Target, a PPC domain-containing protein from Synergistota: MGSTLVRSGNIISLRLEDGSDLLPELKHLLEKEAVKGAVILSAIGMLRNFTIGWLGPEGYVKKEYNEPYELLSISGTVNIMEDGGVFIHPHAALSGRDHSTVGGHLFSGVVHNTLEAVLLVPEGVSYYRKELEEGGYKKFCPQREEN

Starting design, a 94-residue minibinder: GKDVEDMNSDEFEAFLESGGFYDKLFSAAKKEDKEKLKELVKAAVRFDYESKTDRAMREYREEAEKNGDKELLKQIDLIEKYKNLEEKAMYGGS

The site on the target combines hydrophobic and aromatic side chains (L55, Y60, M81, F87, F107) with charged ones (K62, E64), all on strands. A target helix carrying P24 and K27 and loops carrying D21, D83, Y137 and K138 complete it. The binder meets this surface with R46 in helix 3, Y49 to R58 in helix 4, and K83 to Y91 in helix 5. All structures and binding effects here are computed, not measured.

## Variant 1: R46P, K88Y

Predicted affinity following R46P and K88Y turns out lower than for the starting design. Binder R46 had rested against target M81 and formed a salt bridge with target D83. Binder K88 had lain against target L55 and Y137 and hydrogen-bonded to the backbone of target P57. The variant cannot be placed reliably, so its contacts are unknown. Proline removes the charge and may disturb helix 3, while tyrosine may be too bulky at binder position 88.

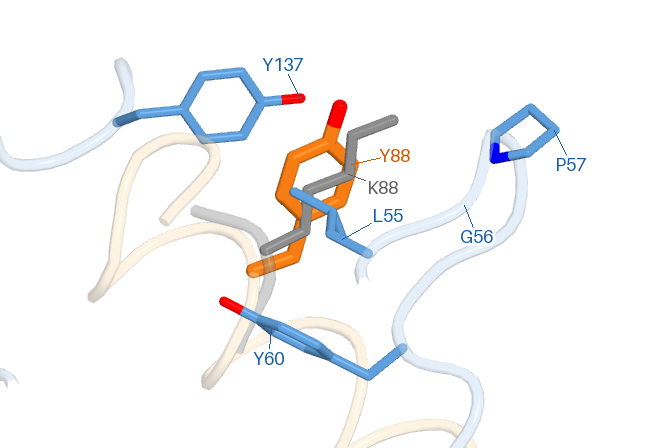
Binder mutation K88Y near target L55, P57, Y60 and Y137, with the old side chain gray, the new one orange and target residues blue. Here and below, any dashes link polar atoms that lie close in one sampled model; the text counts only contacts that most of the models share.

## Variant 2: N84Y, E87R

The sequence containing N84Y and E87R is predicted to bind far more loosely than the starting design. Binder N84 had only grazed target E58, G59 and Y60, whereas binder E87 had sat against target Y60 and F107 and paired with target K62. No dependable pose emerges. Arginine would put a positive charge beside that lysine, a plausible penalty, though the larger side chain at binder position 84 could also interfere.

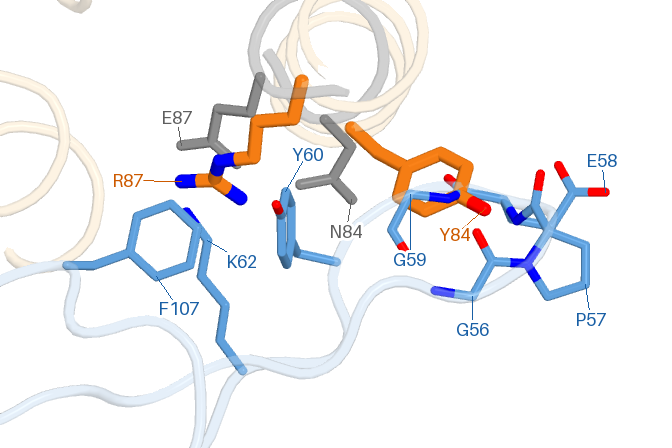
Binder mutations E87R and N84Y, laid onto the earlier design's pose, near target G59, Y60, K62 and F107.

## Variant 3: E86Y, A89K

When E86Y and A89K are introduced, the modelled complex is about as tight as before. Binder position 86 makes no lasting contact with either side chain. Binder K89 keeps alanine's contact with target Y137 and its backbone hydrogen bond to target K138, and adds a salt bridge to target E131. That bridge brings no evident gain, perhaps because water competes for both charges. The starting design remains the running best.

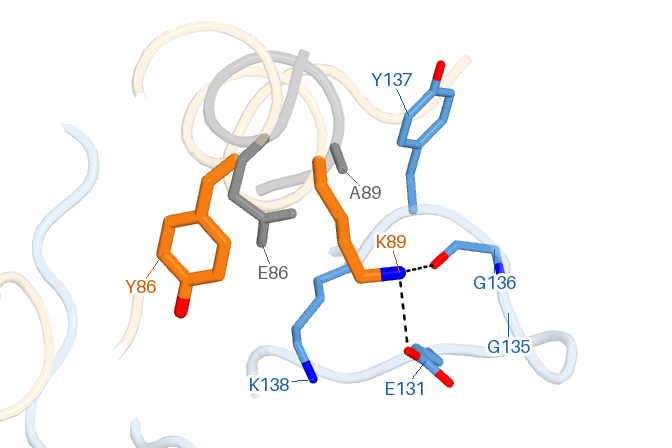
Binder mutations A89K and E86Y, shown with target E131, Y137 and K138.

## Variant 4: S51Q, M90V

S51Q and M90V are predicted to render the binder less potent at binding than the running best. Binder S51 had hydrogen-bonded to target S108, and binder M90 had nestled against target M81, F87 and K138. The new pose is uncertain. Short, branched valine probably cannot reach as far as methionine, and glutamine may be too long for serine's place, but the two effects cannot be separated.

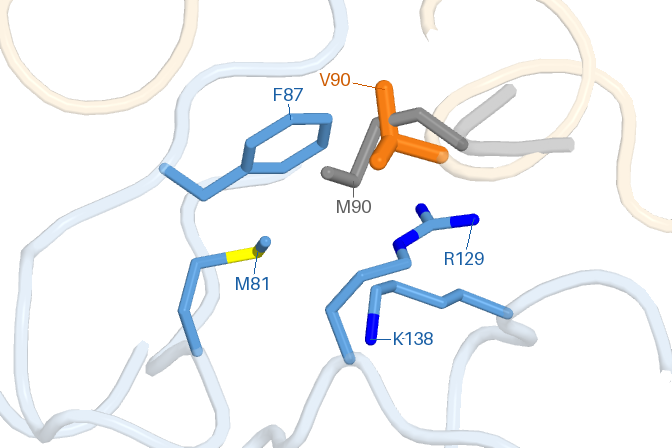
Binder mutation M90V near target M81, F87, R129 and K138.

## Variant 5: A89P, Y91W

In silico, the affinity of the variant with A89P and Y91W declines sharply relative to the running best. Binder A89 had shared a backbone hydrogen bond with target K138, and binder Y91 had sat among target Y60, F87, H89 and H105. With no trustworthy pose, the reasons are inferred. Proline lacks an amide hydrogen and restricts the backbone, which could spoil that pairing, and tryptophan may overfill the space between the target's rings.

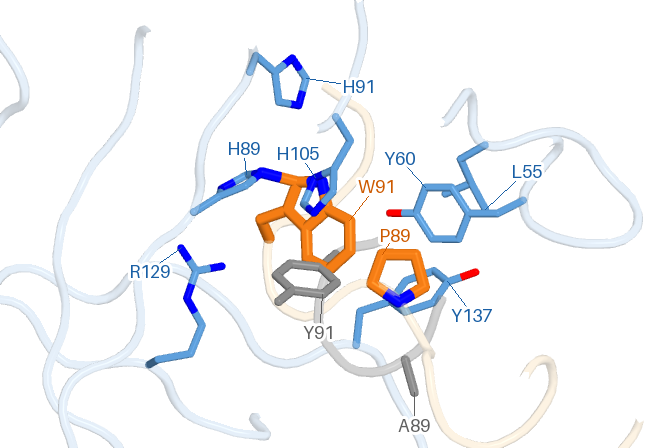
Binder mutations Y91W and A89P near target Y60, H89, H105 and Y137.

## Variant 6: Y49Q, E50H

Modelling suggests that, upon Y49Q and E50H, the binder roughly retains its affinity. Binder Y49 had leaned on target P24 and K27, while glutamine only brushes P24. Binder H50 meets target F107, giving up glutamate's contact with target P24 and its like-charge approach to target D21. Binder S51 switches its hydrogen bond from target S108 to D21, binder D48 reaches target L23, and binder N84 bonds to the backbone of target Y60. Gains and losses may cancel, and neither mutation is kept.

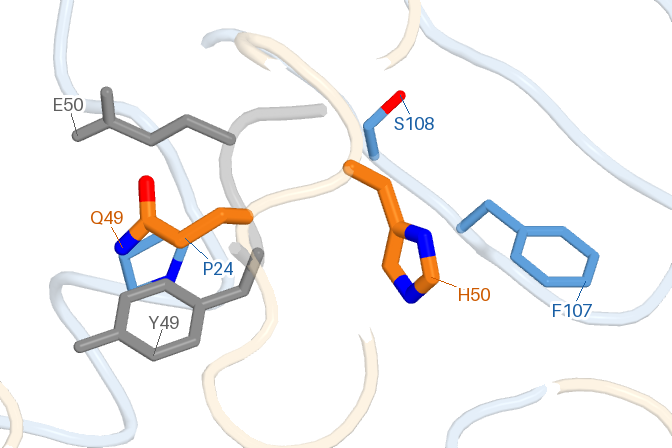
Binder mutations E50H and Y49Q near target P24, F107 and S108, with the old binder laid onto the new pose.

## Variant 7: E50D, E87M

Computed affinity following E50D and E87M turns out lower. The variant has no reliable placement. Aspartate shortens binder residue 50 but keeps the negative charge that lay near target D21. Methionine at binder position 87 might still cover target Y60 and F107, yet it cannot form the salt bridge to target K62. Together with variant 2, this suggests that the bridge matters, although neither variant isolates it.

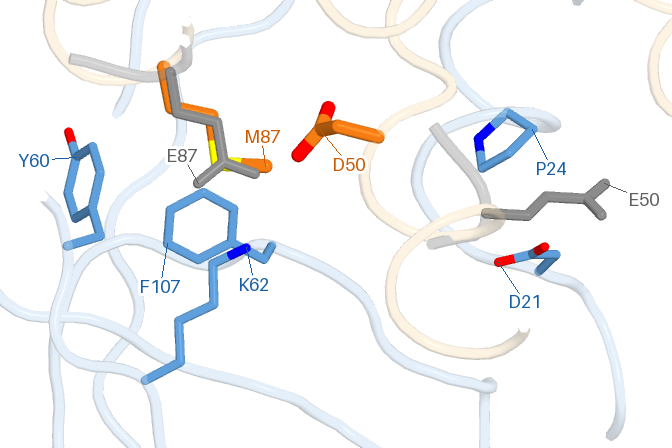
Binder mutations E87M and E50D near target D21, P24, Y60, K62 and F107.

## Variant 8: Y49D, K83E

The sequence containing Y49D and K83E is predicted to bind with about unchanged tightness. Binder D49 loses tyrosine's contacts with target P24 and K27. Binder E83 removes a like-charge approach to target K62 but hardly reaches it. Elsewhere, the backbone of binder F47 bonds to target K27, and binder S51 and R55 engage target D21, the serine leaving target S108. As in variant 6, losing the tyrosine seems tolerable when other contacts shift. The starting design stays the running best.

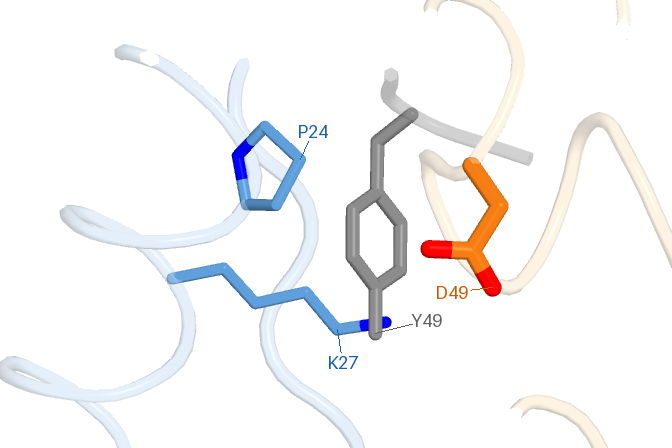
Binder mutation Y49D beside target P24 and K27.

## Variant 9: K88A, A89K

When K88A and A89K are introduced, the modelled complex is tighter. Binder A88 gives up lysine's contacts with target Y137 and P57 and sits against target L55 and Y60. Binder K89 preserves the contacts with target Y137 and K138. New hydrogen bonds join binder N84 to the backbone of target Y60 and the backbones of binder G92 and target K138, while binder S51 loses target S108.

A small side chain at binder position 88 may let helix 5 settle closer. The neutral result of variant 3, which also carries A89K, fits that reading without proving it. Both mutations enter the running best.

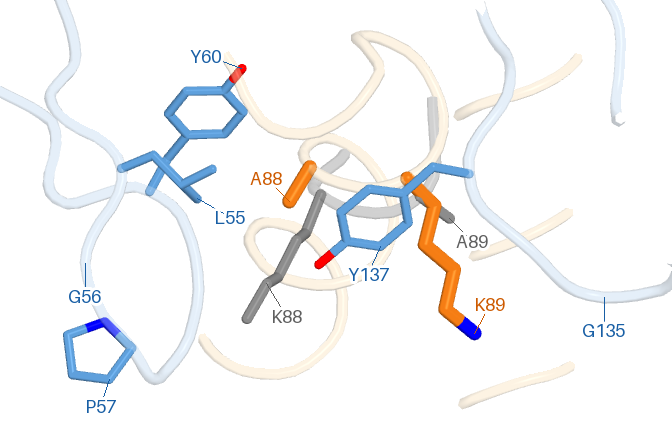
Binder mutations K88A and A89K near target L55, P57, Y60 and Y137.

## Variant 10: K89I, Y91N

K89I and Y91N are expected to make the binder more potent at binding than the running best. Binder I89 holds the same contacts with target Y137 and K138, perhaps offering the tyrosine ring a better hydrophobic partner. Binder N91 still touches target H105 but loses target Y60, F87 and H89. The contacts do not explain the gain, and neither mutation can claim it alone. Both are carried forward.

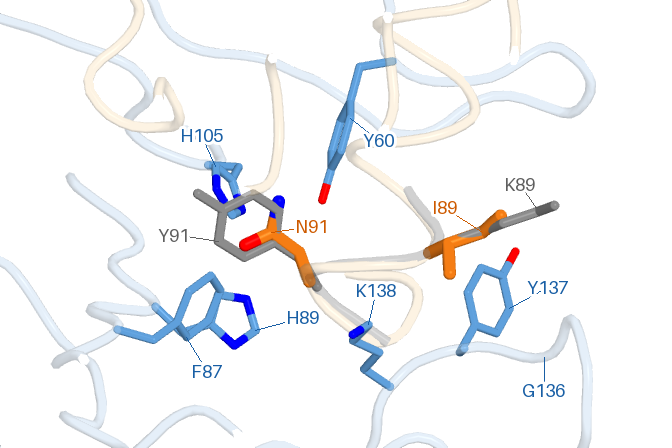
Binder mutations Y91N and K89I near target Y60, F87, H89, H105, Y137 and K138.

## Variant 11: L85K, I89K

In silico, the affinity of the variant with L85K and I89K is on par with the running best. Binder K85 loses leucine's contacts with target E58 and G59. Binder K89 keeps target Y137 and K138 and adds a hydrogen bond to the backbone of target G135. Target Y60 gains a hydrogen bond with binder N91 but loses binder A88, and the bonds from binder N84 to target K62 and binder G92 to target K138 disappear. Binder position 89 appears to accept either side chain. Neither mutation is kept.

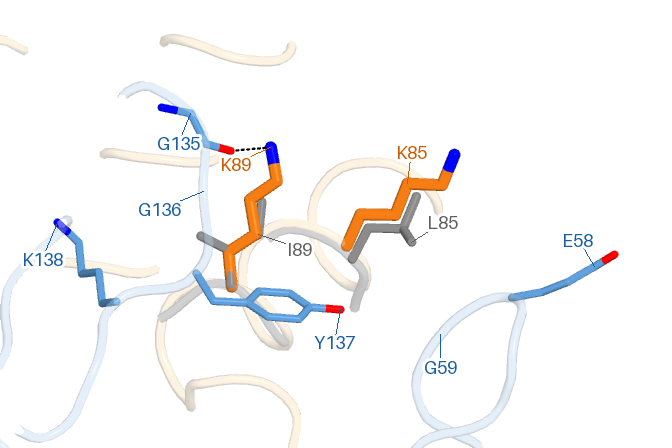
Binder mutations I89K and L85K near target E58, G59, G135, Y137 and K138.

## Variant 12: R46M, N84I

Modelling suggests that, upon R46M and N84I, the binder loses a great deal of affinity. In the running best, binder R46 pairs with target D83, and binder N84 lies against target G59 and Y60, hydrogen-bonding to the Y60 backbone and to target K62. The variant's pose is unresolved, but neither hydrophobic replacement can reproduce those polar side-chain interactions. Either loss, or both, could account for the drop.

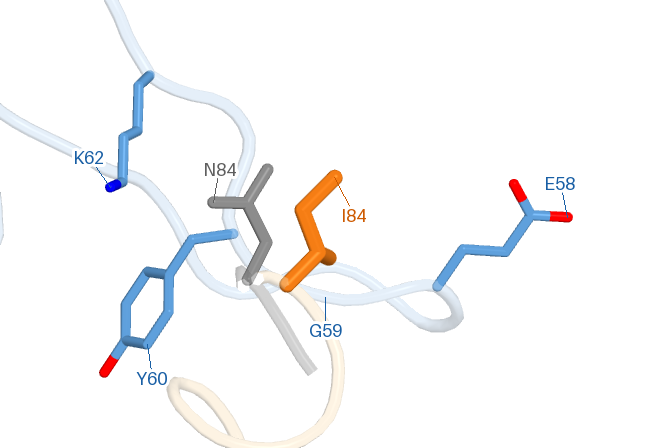
Binder mutation N84I near target E58, G59, Y60 and K62.

## Variant 13: D48Q, R55K

Predicted affinity following D48Q and R55K turns out much higher. Binder D48, in the loop before helix 4, had no persistent contact. Glutamine there reaches target K27, F87 and I88 and hydrogen-bonds to the I88 backbone. Binder position 55 has no stable contact before or after. Binder E50 gains target F107, binder S51 bonds to target D21, and binder N91 meets target F87. Meanwhile binder N84 loses target K62, and binder L85 leaves target E58 and G59.

The longer, neutral amide plausibly suits this partly hydrophobic patch better than a short carboxylate, though R55K may contribute indirectly. This variant becomes the running best.

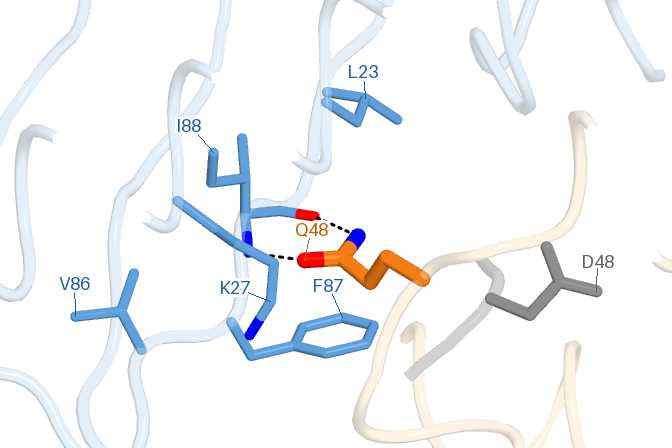
Binder mutation D48Q near target K27, F87 and I88, with the old binder laid onto the new pose.

## Variant 14: R46F, Q48E

The sequence containing R46F and Q48E is predicted to bind far more loosely. Binder F46 touches target M81 and D83 but cannot form arginine's salt bridge. Binder E48 keeps target K27 and a hydrogen bond to the backbone of target I88, yet no longer lies snugly against target F87 and I88. Binder Y49 and R58 also lose packing with target P24 and E64, respectively. A carboxylate may be costly beside the hydrophobic patch, and the lost bridge may matter as well. Both mutations are dropped.

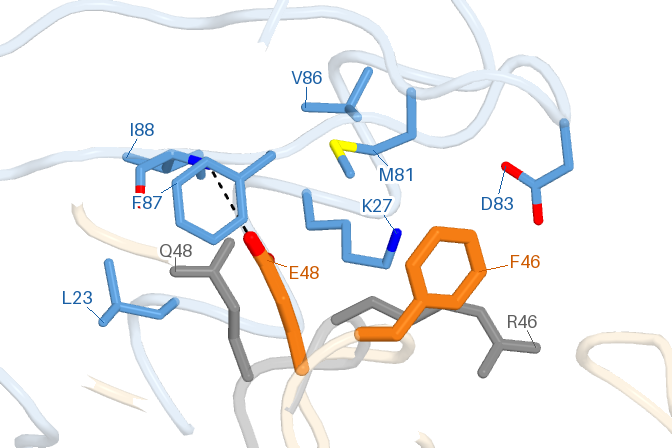
Binder mutations Q48E and R46F near target K27, M81, D83, F87 and I88.

## Variant 15: D54E, A88R

When D54E and A88R are introduced, the modelled complex is weaker. Binder E54 trades the salt bridge with target K62 for hydrogen bonds to target T51 and S108, and comes close to the like charge of target E64, which loses packing with binder R58. Binder R88 keeps target L55 and Y60 and adds G59, and binder R46, G92 and S94 gain hydrogen bonds. Poorer charge pairing at binder position 54 or bulk at 88 may outweigh these additions. The running best is unchanged.

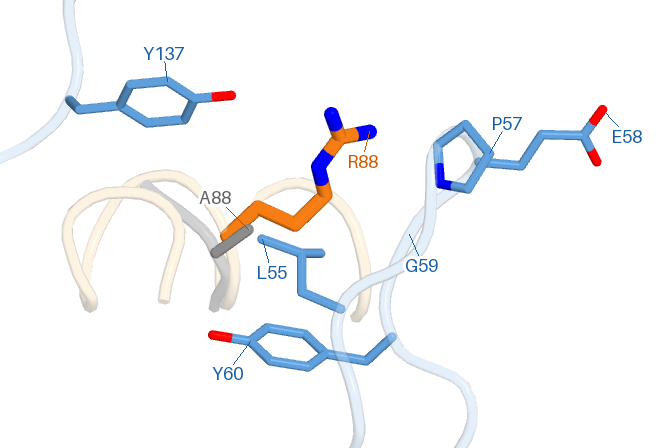
Binder mutation A88R near target L55, G59 and Y60.

## The final design

The overall best is variant 13, predicted to bind far better than the starting design, with a confidently modelled interface. It differs from the start by D48Q, R55K, K88A, A89I and Y91N.

Final sequence: GKDVEDMNSDEFEAFLESGGFYDKLFSAAKKEDKEKLKELVKAAVRFQYESKTDKAMREYREEAEKNGDKELLKQIDLIEKYKNLEEAIMNGGS

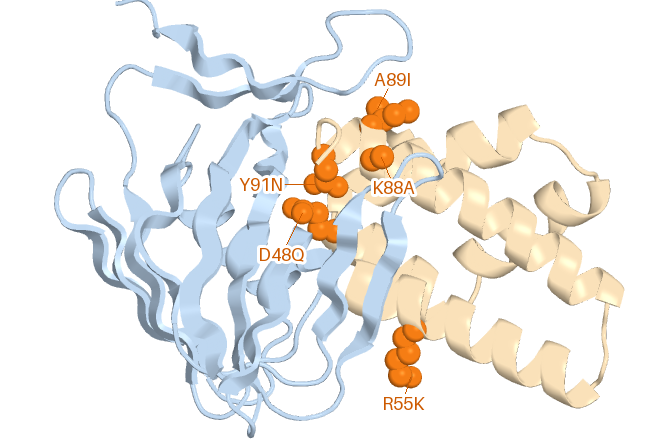
The whole final complex, with the target pale blue, the binder pale orange and the side chains that differ from the start as orange spheres.

## What the predictions favor

Mutations come in pairs throughout, so preferences at single positions are inferences. Around helices 3 and 4, the predictions favor arginine at binder position 46 for target D83, a neutral glutamine at 48 to reach target F87 and I88, and aspartate at 54 for target K62.

In helix 5, they favor a hydrogen-bonding asparagine at binder position 84 for the backbone of target Y60, glutamate at 87 for target K62, a small residue at 88 against target L55 and Y60, and methionine at 90 against target M81 and F87. Binder position 89 pairs with the backbone of target K138 as alanine, lysine or isoleucine, and asparagine serves at 91. Binder positions 49, 83, 85 and 86 appear tolerant.

The predictions argue against hydrophobic replacements at binder positions 46, 84 and 87, a positive charge at 87, a negative charge at 48, large side chains at 88, tryptophan at 91, and proline at 46 or 89.